Fitting a nanobody to an oily, acidic patch on an aldolase

A surface that mixes hydrophobic side chains with carboxylates asks two things of a binder: it must cover the oily parts, and it must offer polar partners to any charges it takes away from water. The site considered here, a stretch of strands and loops on 4-hydroxy-4-methyl-2-oxoglutarate aldolase from unclassified Gammaproteobacteria, poses this problem to a 121-residue nanobody. Every structure and every verdict on binding below comes from computation, not measurement.

Target sequence: MNTPDLSDKYPDKDFLLDFQSYSRIKSMHGQVSTVFCPDDNSLVREMLSEDGQQKILFVDGVKSENVALLGDNLVELAKENNWRGIIVNGRIRDAEIISKMDIAVFALGTCPRKSNKNNSGKKDIELLVDELTIKPNDWIYADINGILLSDSELEI

Starting nanobody: QVQLQESGGGLVQAGGSLRLSCAASGRILDRYNMGWFRQAPGTEREFVAAIFRIGGPTYYADSVKGRFTISIDKAKNTVYLQMNSLKPEDTAVYYCAAFTTENRKPKPDYWGQGTQVTVSS

Modelled complex:
């Protein structure tokens, strides 16, 4: 069941827009882990280095256009460590390499500049994205139509 | 009982700086997220900045990103808004708010009285 079908079945669920799919995997769903990291992907690497337990990492870069928060090496790390996929509220790089990879990657766009490495940000916290909150272990349903948010697992 | 009291407003030249303070009563900072909103004459109240829990993520309206900084001093039970590089468009009454999340959206539960900021060109 894709996100339009889920929205029809659950019309009160909120959603995020403007995310694009960057890998060969165009849809995913699962529970989310969160990280807040404007312009610094140190904590992204730290989280992706741990066992992902088939969860989705939601990376809140606050839509920054200053740097990329994710490149091909971190996507490979996510695949190696059992992450289902990654959503970046911000920009990524190495898109031509990522486009061939078998793990879902969603982002707002690309940026060639690498991020800072100053260990700034916060893991496992409530995020505010497009006036909507996202909490650790919320359920996310993502495809090329959008990203649907739920407090609980939906029947698909 | 929740009370929020803003201070630090005033008249400043464009390009200048001000720091607003919001003195919070009781245990507000333990239970609520904190934010700043503003309202210019003839407009609706608009979001300026928020901080989720003490030490949590900070968020800013696009119009103030890079110029304004929200912070908390827990020892003083006070929320700050540091405003740098002020523009005439920043002229407004600034309100401190304590908010929770309801149905995935920020819900302001308490407001301060407001403090006037005027930026002259």

Residues are numbered sequentially along each chain, without an antibody numbering scheme. The nanobody meets the target through its CDR2 and CDR3 loops. Each candidate is made from, and compared with, the best design so far, called the parent sequence.

1. The first candidate combines F52Y and Y59K in CDR2 with P106A in CDR3. The binder's Phe52 rests on the target's Glu126, Leu128 and Thr133, and its Pro106 also meets Leu128. Binder Tyr59 lies against target Phe36, Val62, Leu127 and Leu128, hydrogen bonding to Asp60 and the Leu128 backbone. Predicted classification: strongly affinity-reducing. No reliable binding pose emerges. A flexible, charged lysine is probably a poor substitute for a ring on that oily surface, though the other mutations may contribute.

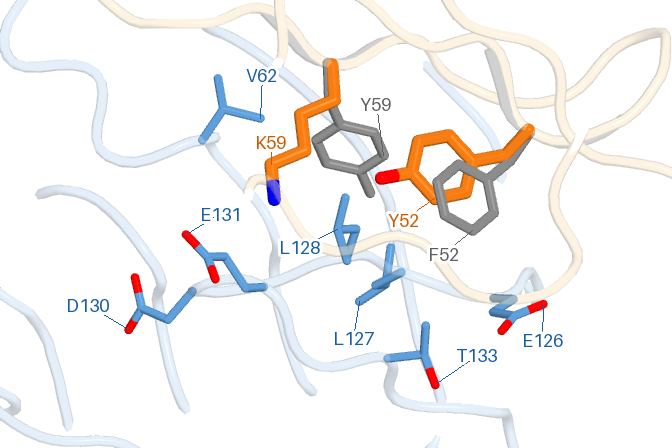
Y59K and F52Y laid onto the parent pose near target Val62, Glu126 and Leu128, with old side chains gray, new ones orange and target residues blue. Throughout, dashed lines are the polar contacts of just the one model drawn; the text counts only contacts that most of the models share.

2. G55R, T58P and Y59H all fall in CDR2. Binder Gly55 and Thr58 only graze target Lys122 and Phe36, respectively, while Tyr59 covers the hydrophobic patch. Together, the changes sharply decrease predicted affinity, and the nanobody cannot be placed with confidence. Histidine may be too small to stand in for tyrosine, and proline could distort the adjoining backbone.

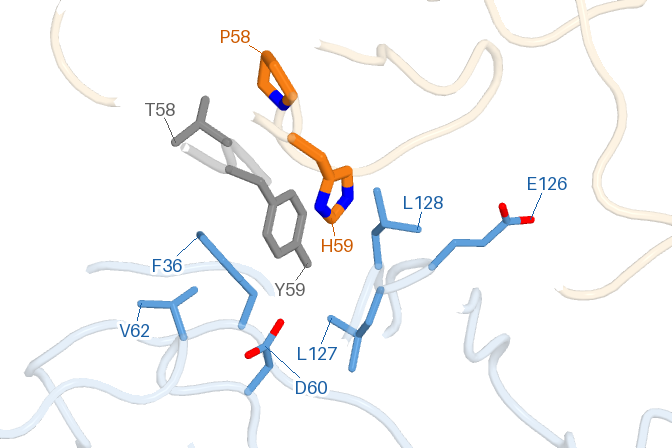
Y59H and T58P beside target Phe36, Asp60, Val62 and Leu128.

3. Next come P57R, Y59V and N103M. Besides the tyrosine, these replace binder Pro57, which sits on target Phe36 and Ile125, and CDR3's Asn103, which brushes target Asp14. Here's what the trio does in the model: it greatly lowers affinity. The binding mode is unresolved, plausibly in part because valine, although hydrophobic, has neither tyrosine's reach nor its hydroxyl.

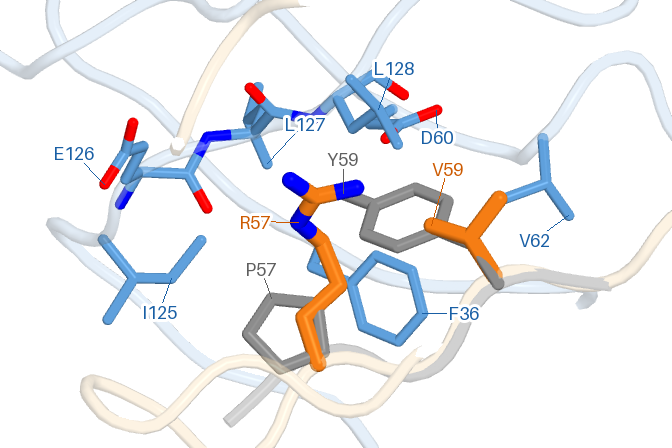
Y59V and P57R laid onto the parent pose near target Phe36, Asp60 and Ile125.

4. G55Y and T101N alter the glycine near target Lys122 and a CDR3 threonine that hydrogen bonds to target Glu126 and touches Thr133. Prediction places the pair far below the parent sequence. The nanobody adopts a different pose, with its Tyr55 against target Phe36, Lys122 and Ile125 and bonded backbone to backbone with Gly121. Binder Asn101 now meets target Lys63. These contacts apparently fail to repay the loss of the original arrangement.

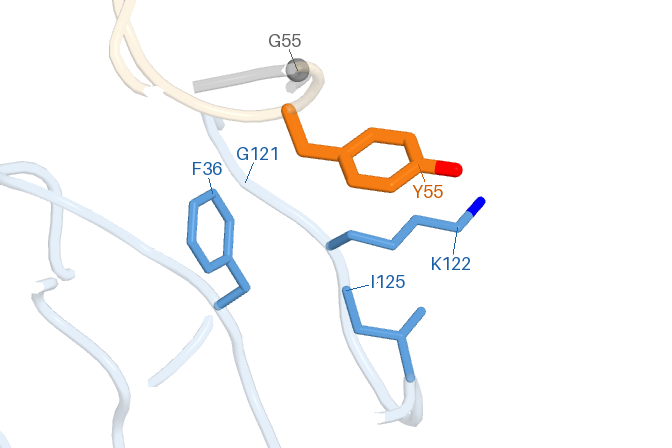
G55Y near target Phe36, Gly121, Lys122 and Ile125, with the old binder laid onto the new pose.

5. P57Y and N103Y put tyrosines in place of the proline on target Phe36 and Ile125 and the asparagine near target Asp14. The computed verdict is strongly affinity-reducing, with no dependable pose. One possibility is that a large ring does not fit where the compact proline sits.

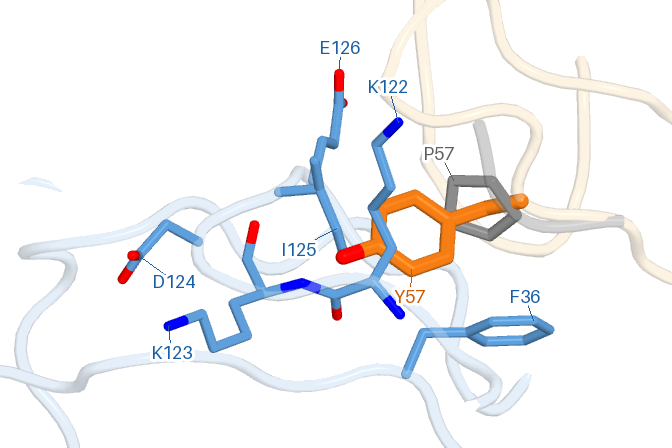
P57Y laid onto the parent pose beside target Phe36, Ile125 and Glu126.

6. This candidate pairs Y59N, on the hydrophobic patch, with R104L in CDR3. Binder Arg104 forms salt bridges with target Asp138 and Asp151, leans on Asp14 and Leu149, and hydrogen bonds to the backbones of Thr133 and Ser150. The mutations are predicted to decrease affinity steeply. No convincing complex forms, likely because leucine cannot pair with carboxylates and asparagine covers little oily surface.

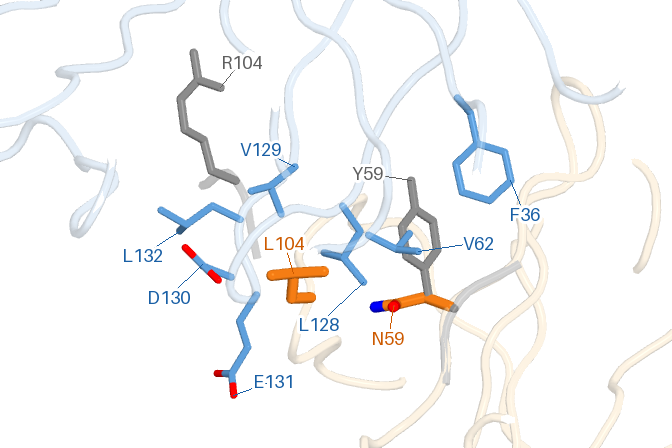
R104L and Y59N laid onto the parent pose near target Phe36, Val62, Leu128 and Leu132.

7. R53P, T101I and K105R arrive together. Binder Arg53 in CDR2 has no lasting target contact, Thr101 bonds to target Glu126, and Lys105 lies on target Leu132. Here's what they do: they raise predicted affinity, and this candidate becomes the parent sequence. Binder Arg105 keeps the leucine contact and adds a salt bridge to target Asp14, while Pro53 grazes target Glu126. Binder Ile101 still touches target Thr133 but gives up the hydrogen bond, and Tyr59 loses its bond to target Asp60. The new charge pair, or a stiffer CDR2, may outweigh those losses.

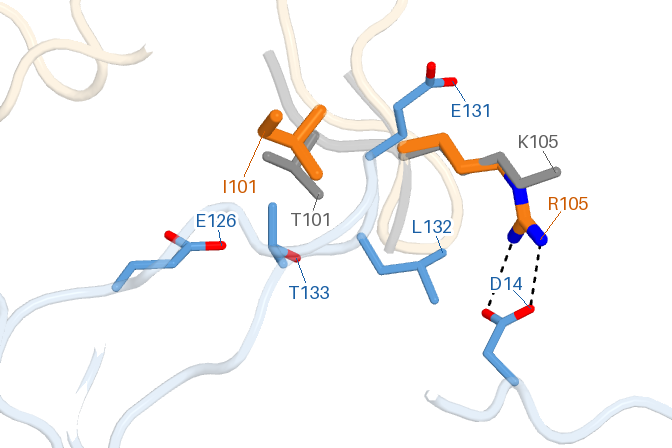
K105R and T101I with target Asp14, Glu126, Leu132 and Thr133.

8. P57N and P106I replace two binder prolines, the first on target Phe36 and Ile125, the second on Leu128. Modelling places the candidate above the parent sequence, so both mutations carry forward. Both positions keep their packing partners, and Asn57 adds a hydrogen bond to the target's Glu126 backbone. Binder Tyr59 regains target Asp60 and packs against Leu127, although Phe52 leaves target Thr133. Better hydrogen bonding or isoleucine's larger oily surface could explain the gain.

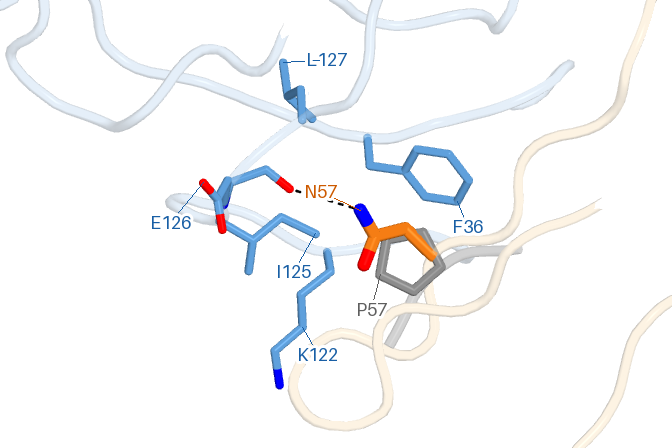
P57N beside target Phe36, Ile125 and Glu126.

9. F52W, Y59K and N103G change both binder rings that touch target Leu128, plus the asparagine near target Asp14. Expected effect: strongly affinity-reducing. The model finds no trustworthy pose. As in the first candidate, lysine on the hydrophobic patch is a suspect, but again position 52 changes with it.

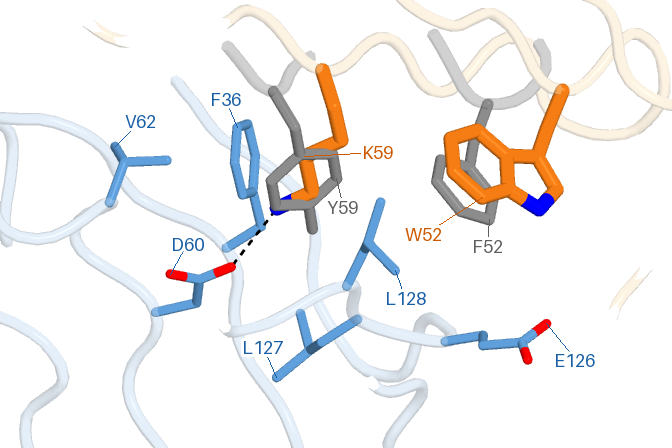
Y59K and F52W with target Phe36, Asp60, Glu126 and Leu128.

10. F52S and N103L replace the phenylalanine resting on target Leu128 and the asparagine skimming target Asp14. Within the binder, these changes greatly decrease modelled affinity and leave its position uncertain. Since Tyr59 is unchanged, the result suggests that the binder's Phe52 ring matters too, though a cost from Leu103 cannot be excluded.

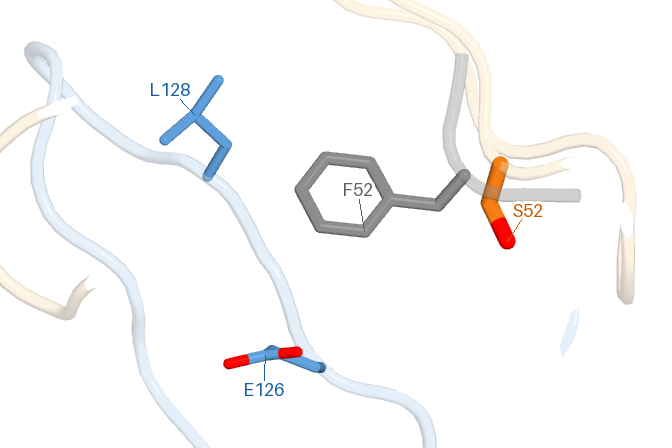
F52S laid onto the parent pose near target Glu126 and Leu128.

11. R31E reverses a CDR1 charge that has no steady partner on the target, and I101T returns threonine to the position touching target Thr133. Here's what the pair does in the prediction: it raises affinity, giving a new parent sequence. Binder Thr101 recovers its hydrogen bond to target Glu126, and Arg104 no longer sits close to the like charge of target Lys135. This hints that isoleucine was only a passenger in candidate 7. Binder Glu31 makes no steady contact, so the contacts do not explain any part it plays.

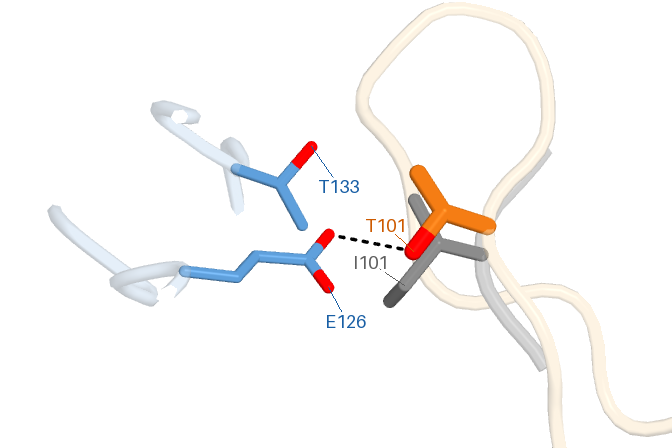
I101T beside target Glu126 and Thr133.

12. G55R and R105P affect the glycine skirting target Lys122 and Ile125 and the arginine engaging target Asp14 and Leu132. The calculation puts this candidate far below the parent sequence, without a settled pose. Proline cannot keep the salt bridge and may bend CDR3, while Arg55 could be repelled by the target's lysine.

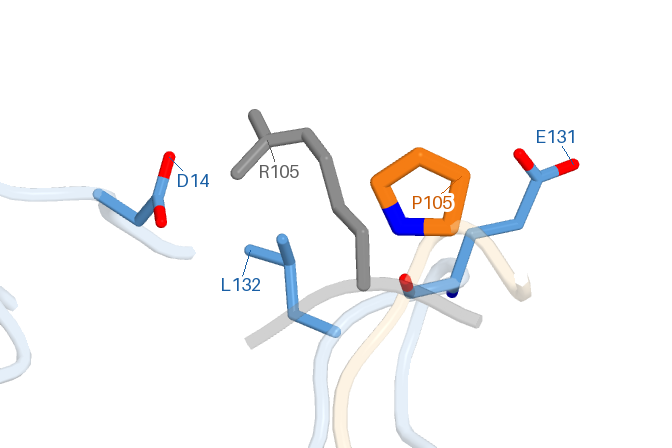
R105P laid onto the parent pose near target Asp14, Glu131 and Leu132.

13. A50G, N57S and Y59F each trim a CDR2 side chain. Ala50 lightly touches target Leu128, while Asn57 and Tyr59 both pack against target Phe36 and make hydrogen bonds nearby. Predicted classification: strongly affinity-reducing. Gly50 has no steady contact, Ser57 keeps only target Phe36, and Phe59 only target Leu128. The hydrogen bonds from positions 57 and 59 vanish, as does the one from binder Thr101 to target Glu126. These polar links may be what holds the packing in register.

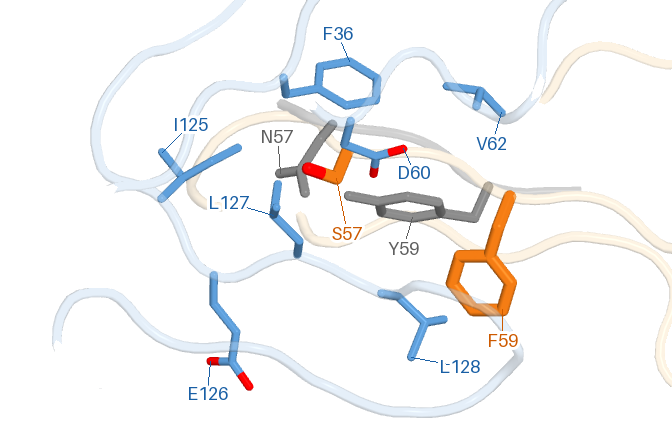
Y59F and N57S with target Phe36, Asp60, Glu126 and Leu128.

14. G55F and R104K replace the glycine beside target Lys122 and Ile125 and the arginine bridging target Asp138 and Asp151. The changes decrease computed affinity by a wide margin. Yet Phe55 packs against both neighbours, and Lys104 keeps both salt bridges. The lysine does lose the hydrogen bond to target Ser150 and sits near target Lys135. Binder Tyr59 also loses target Asp60, and Arg105 shifts its packing from target Leu132 to Asp14. Positive charge alone may be insufficient at 104, or bulk at 55 may disturb the fit.

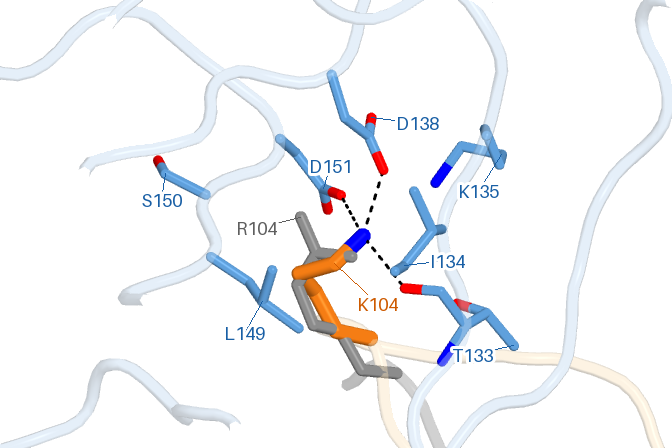
R104K among target Thr133, Lys135, Asp138, Ser150 and Asp151.

15. Y59F, R104P and R105I change the binder's partners for target Asp60, the Asp138 and Asp151 pair, and Asp14, respectively. Here's what they are expected to do: lower affinity drastically. No credible pose is found, probably because none of the new side chains can satisfy a carboxylate.

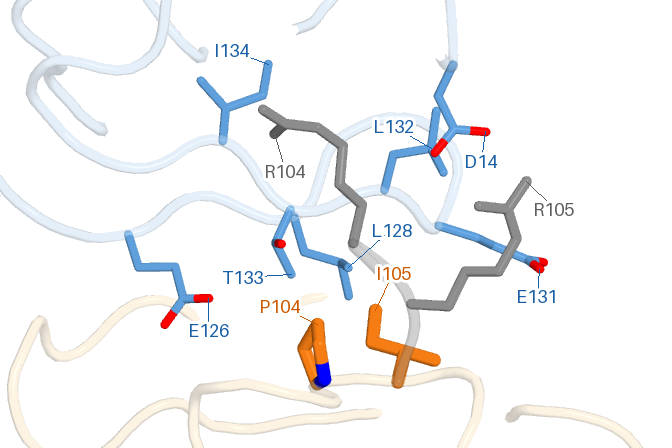
R104P and R105I laid onto the parent pose near target Asp14, Leu132 and Thr133.

16. F52L, G55L and I106V alter the ring on target Glu126 and Leu128, the glycine near target Lys122 and Ile125, and the isoleucine on target Leu128. Prediction ranks the candidate far below the parent sequence. Leu55 packs against the glycine's neighbours, and Val106 adds packing and a backbone hydrogen bond with target Glu131. However, Leu52 merely grazes target Glu126, Asn57 loses target Ile125 and Glu126, and Tyr59 loses target Asp60. A looser CDR2 seems to cost more than the new contacts provide.

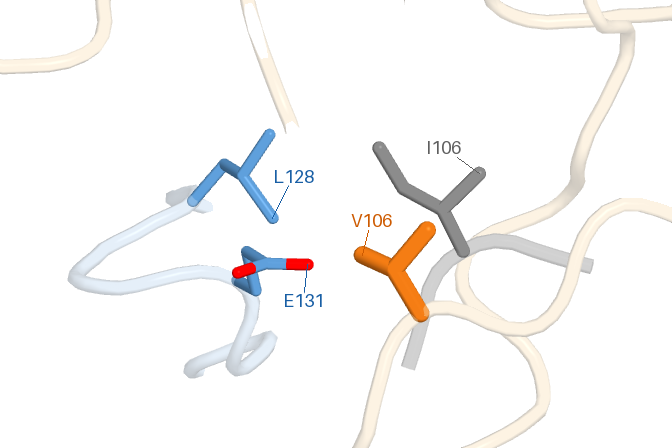
I106V beside target Leu128 and Glu131.

17. F52L, T101S and R104L replace two binder residues touching target Glu126, along with the arginine paired with target Asp138 and Asp151. The modelled result is strongly affinity-reducing, with no reliable pose. Losing the salt bridges is a plausible cause, though the three effects cannot be separated.

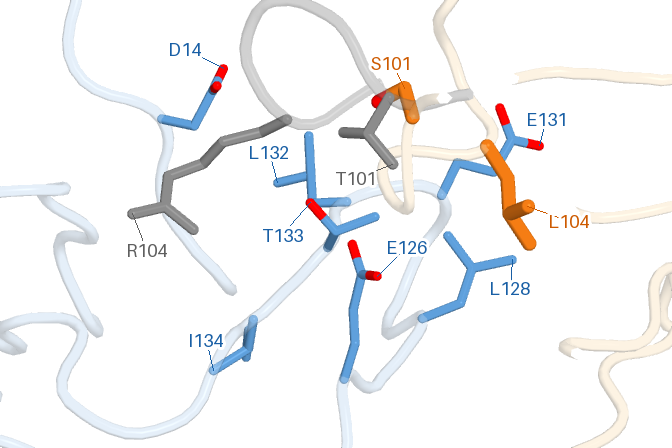
R104L and T101S laid onto the parent pose near target Asp14, Glu126 and Thr133.

The best design overall is candidate 11, predicted to bind far better than the starting nanobody. It carries R31E, R53P, P57N, K105R and P106I, with position 101 back at threonine. Its interface is modelled with confidence and includes a hydrogen bond from framework Lys65 to the backbone of target Val62.

Final sequence: QVQLQESGGGLVQAGGSLRLSCAASGRILDEYNMGWFRQAPGTEREFVAAIFPIGGNTYYADSVKGRFTISIDKAKNTVYLQMNSLKPEDTAVYYCAAFTTENRRIKPDYWGQGTQVTVSS

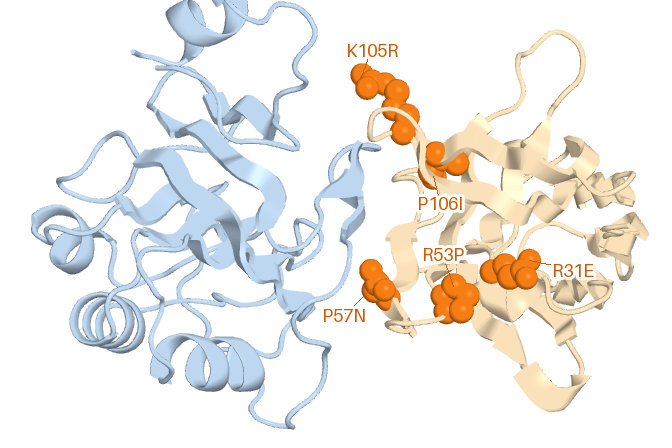
The final complex, with the target pale blue, the binder pale orange and side chains that differ from the start as orange spheres.

Because mutations always come in groups here, the preferences of single positions are inferences. In CDR2, the predictions favor packing secured by hydrogen bonds. Tyrosine at 59 covers the target's Phe36, Val62, Leu127 and Leu128 while reaching Asp60. Phenylalanine at 52 rests on target Leu128, and asparagine at 57 bonds to the target's Glu126 backbone.

In CDR3, they favor a partner for each nearby acid: arginine at 104 for target Asp138 and Asp151, arginine at 105 for target Asp14, and threonine at 101 for target Glu126. Isoleucine at 106 supplies hydrophobic cover for target Leu128. The predictions argue against replacing binder Phe52, Tyr59 or Arg104, even conservatively, against removing the charge at 105, and against putting a bulky side chain in place of Gly55, where added contacts come with a poorer fit elsewhere.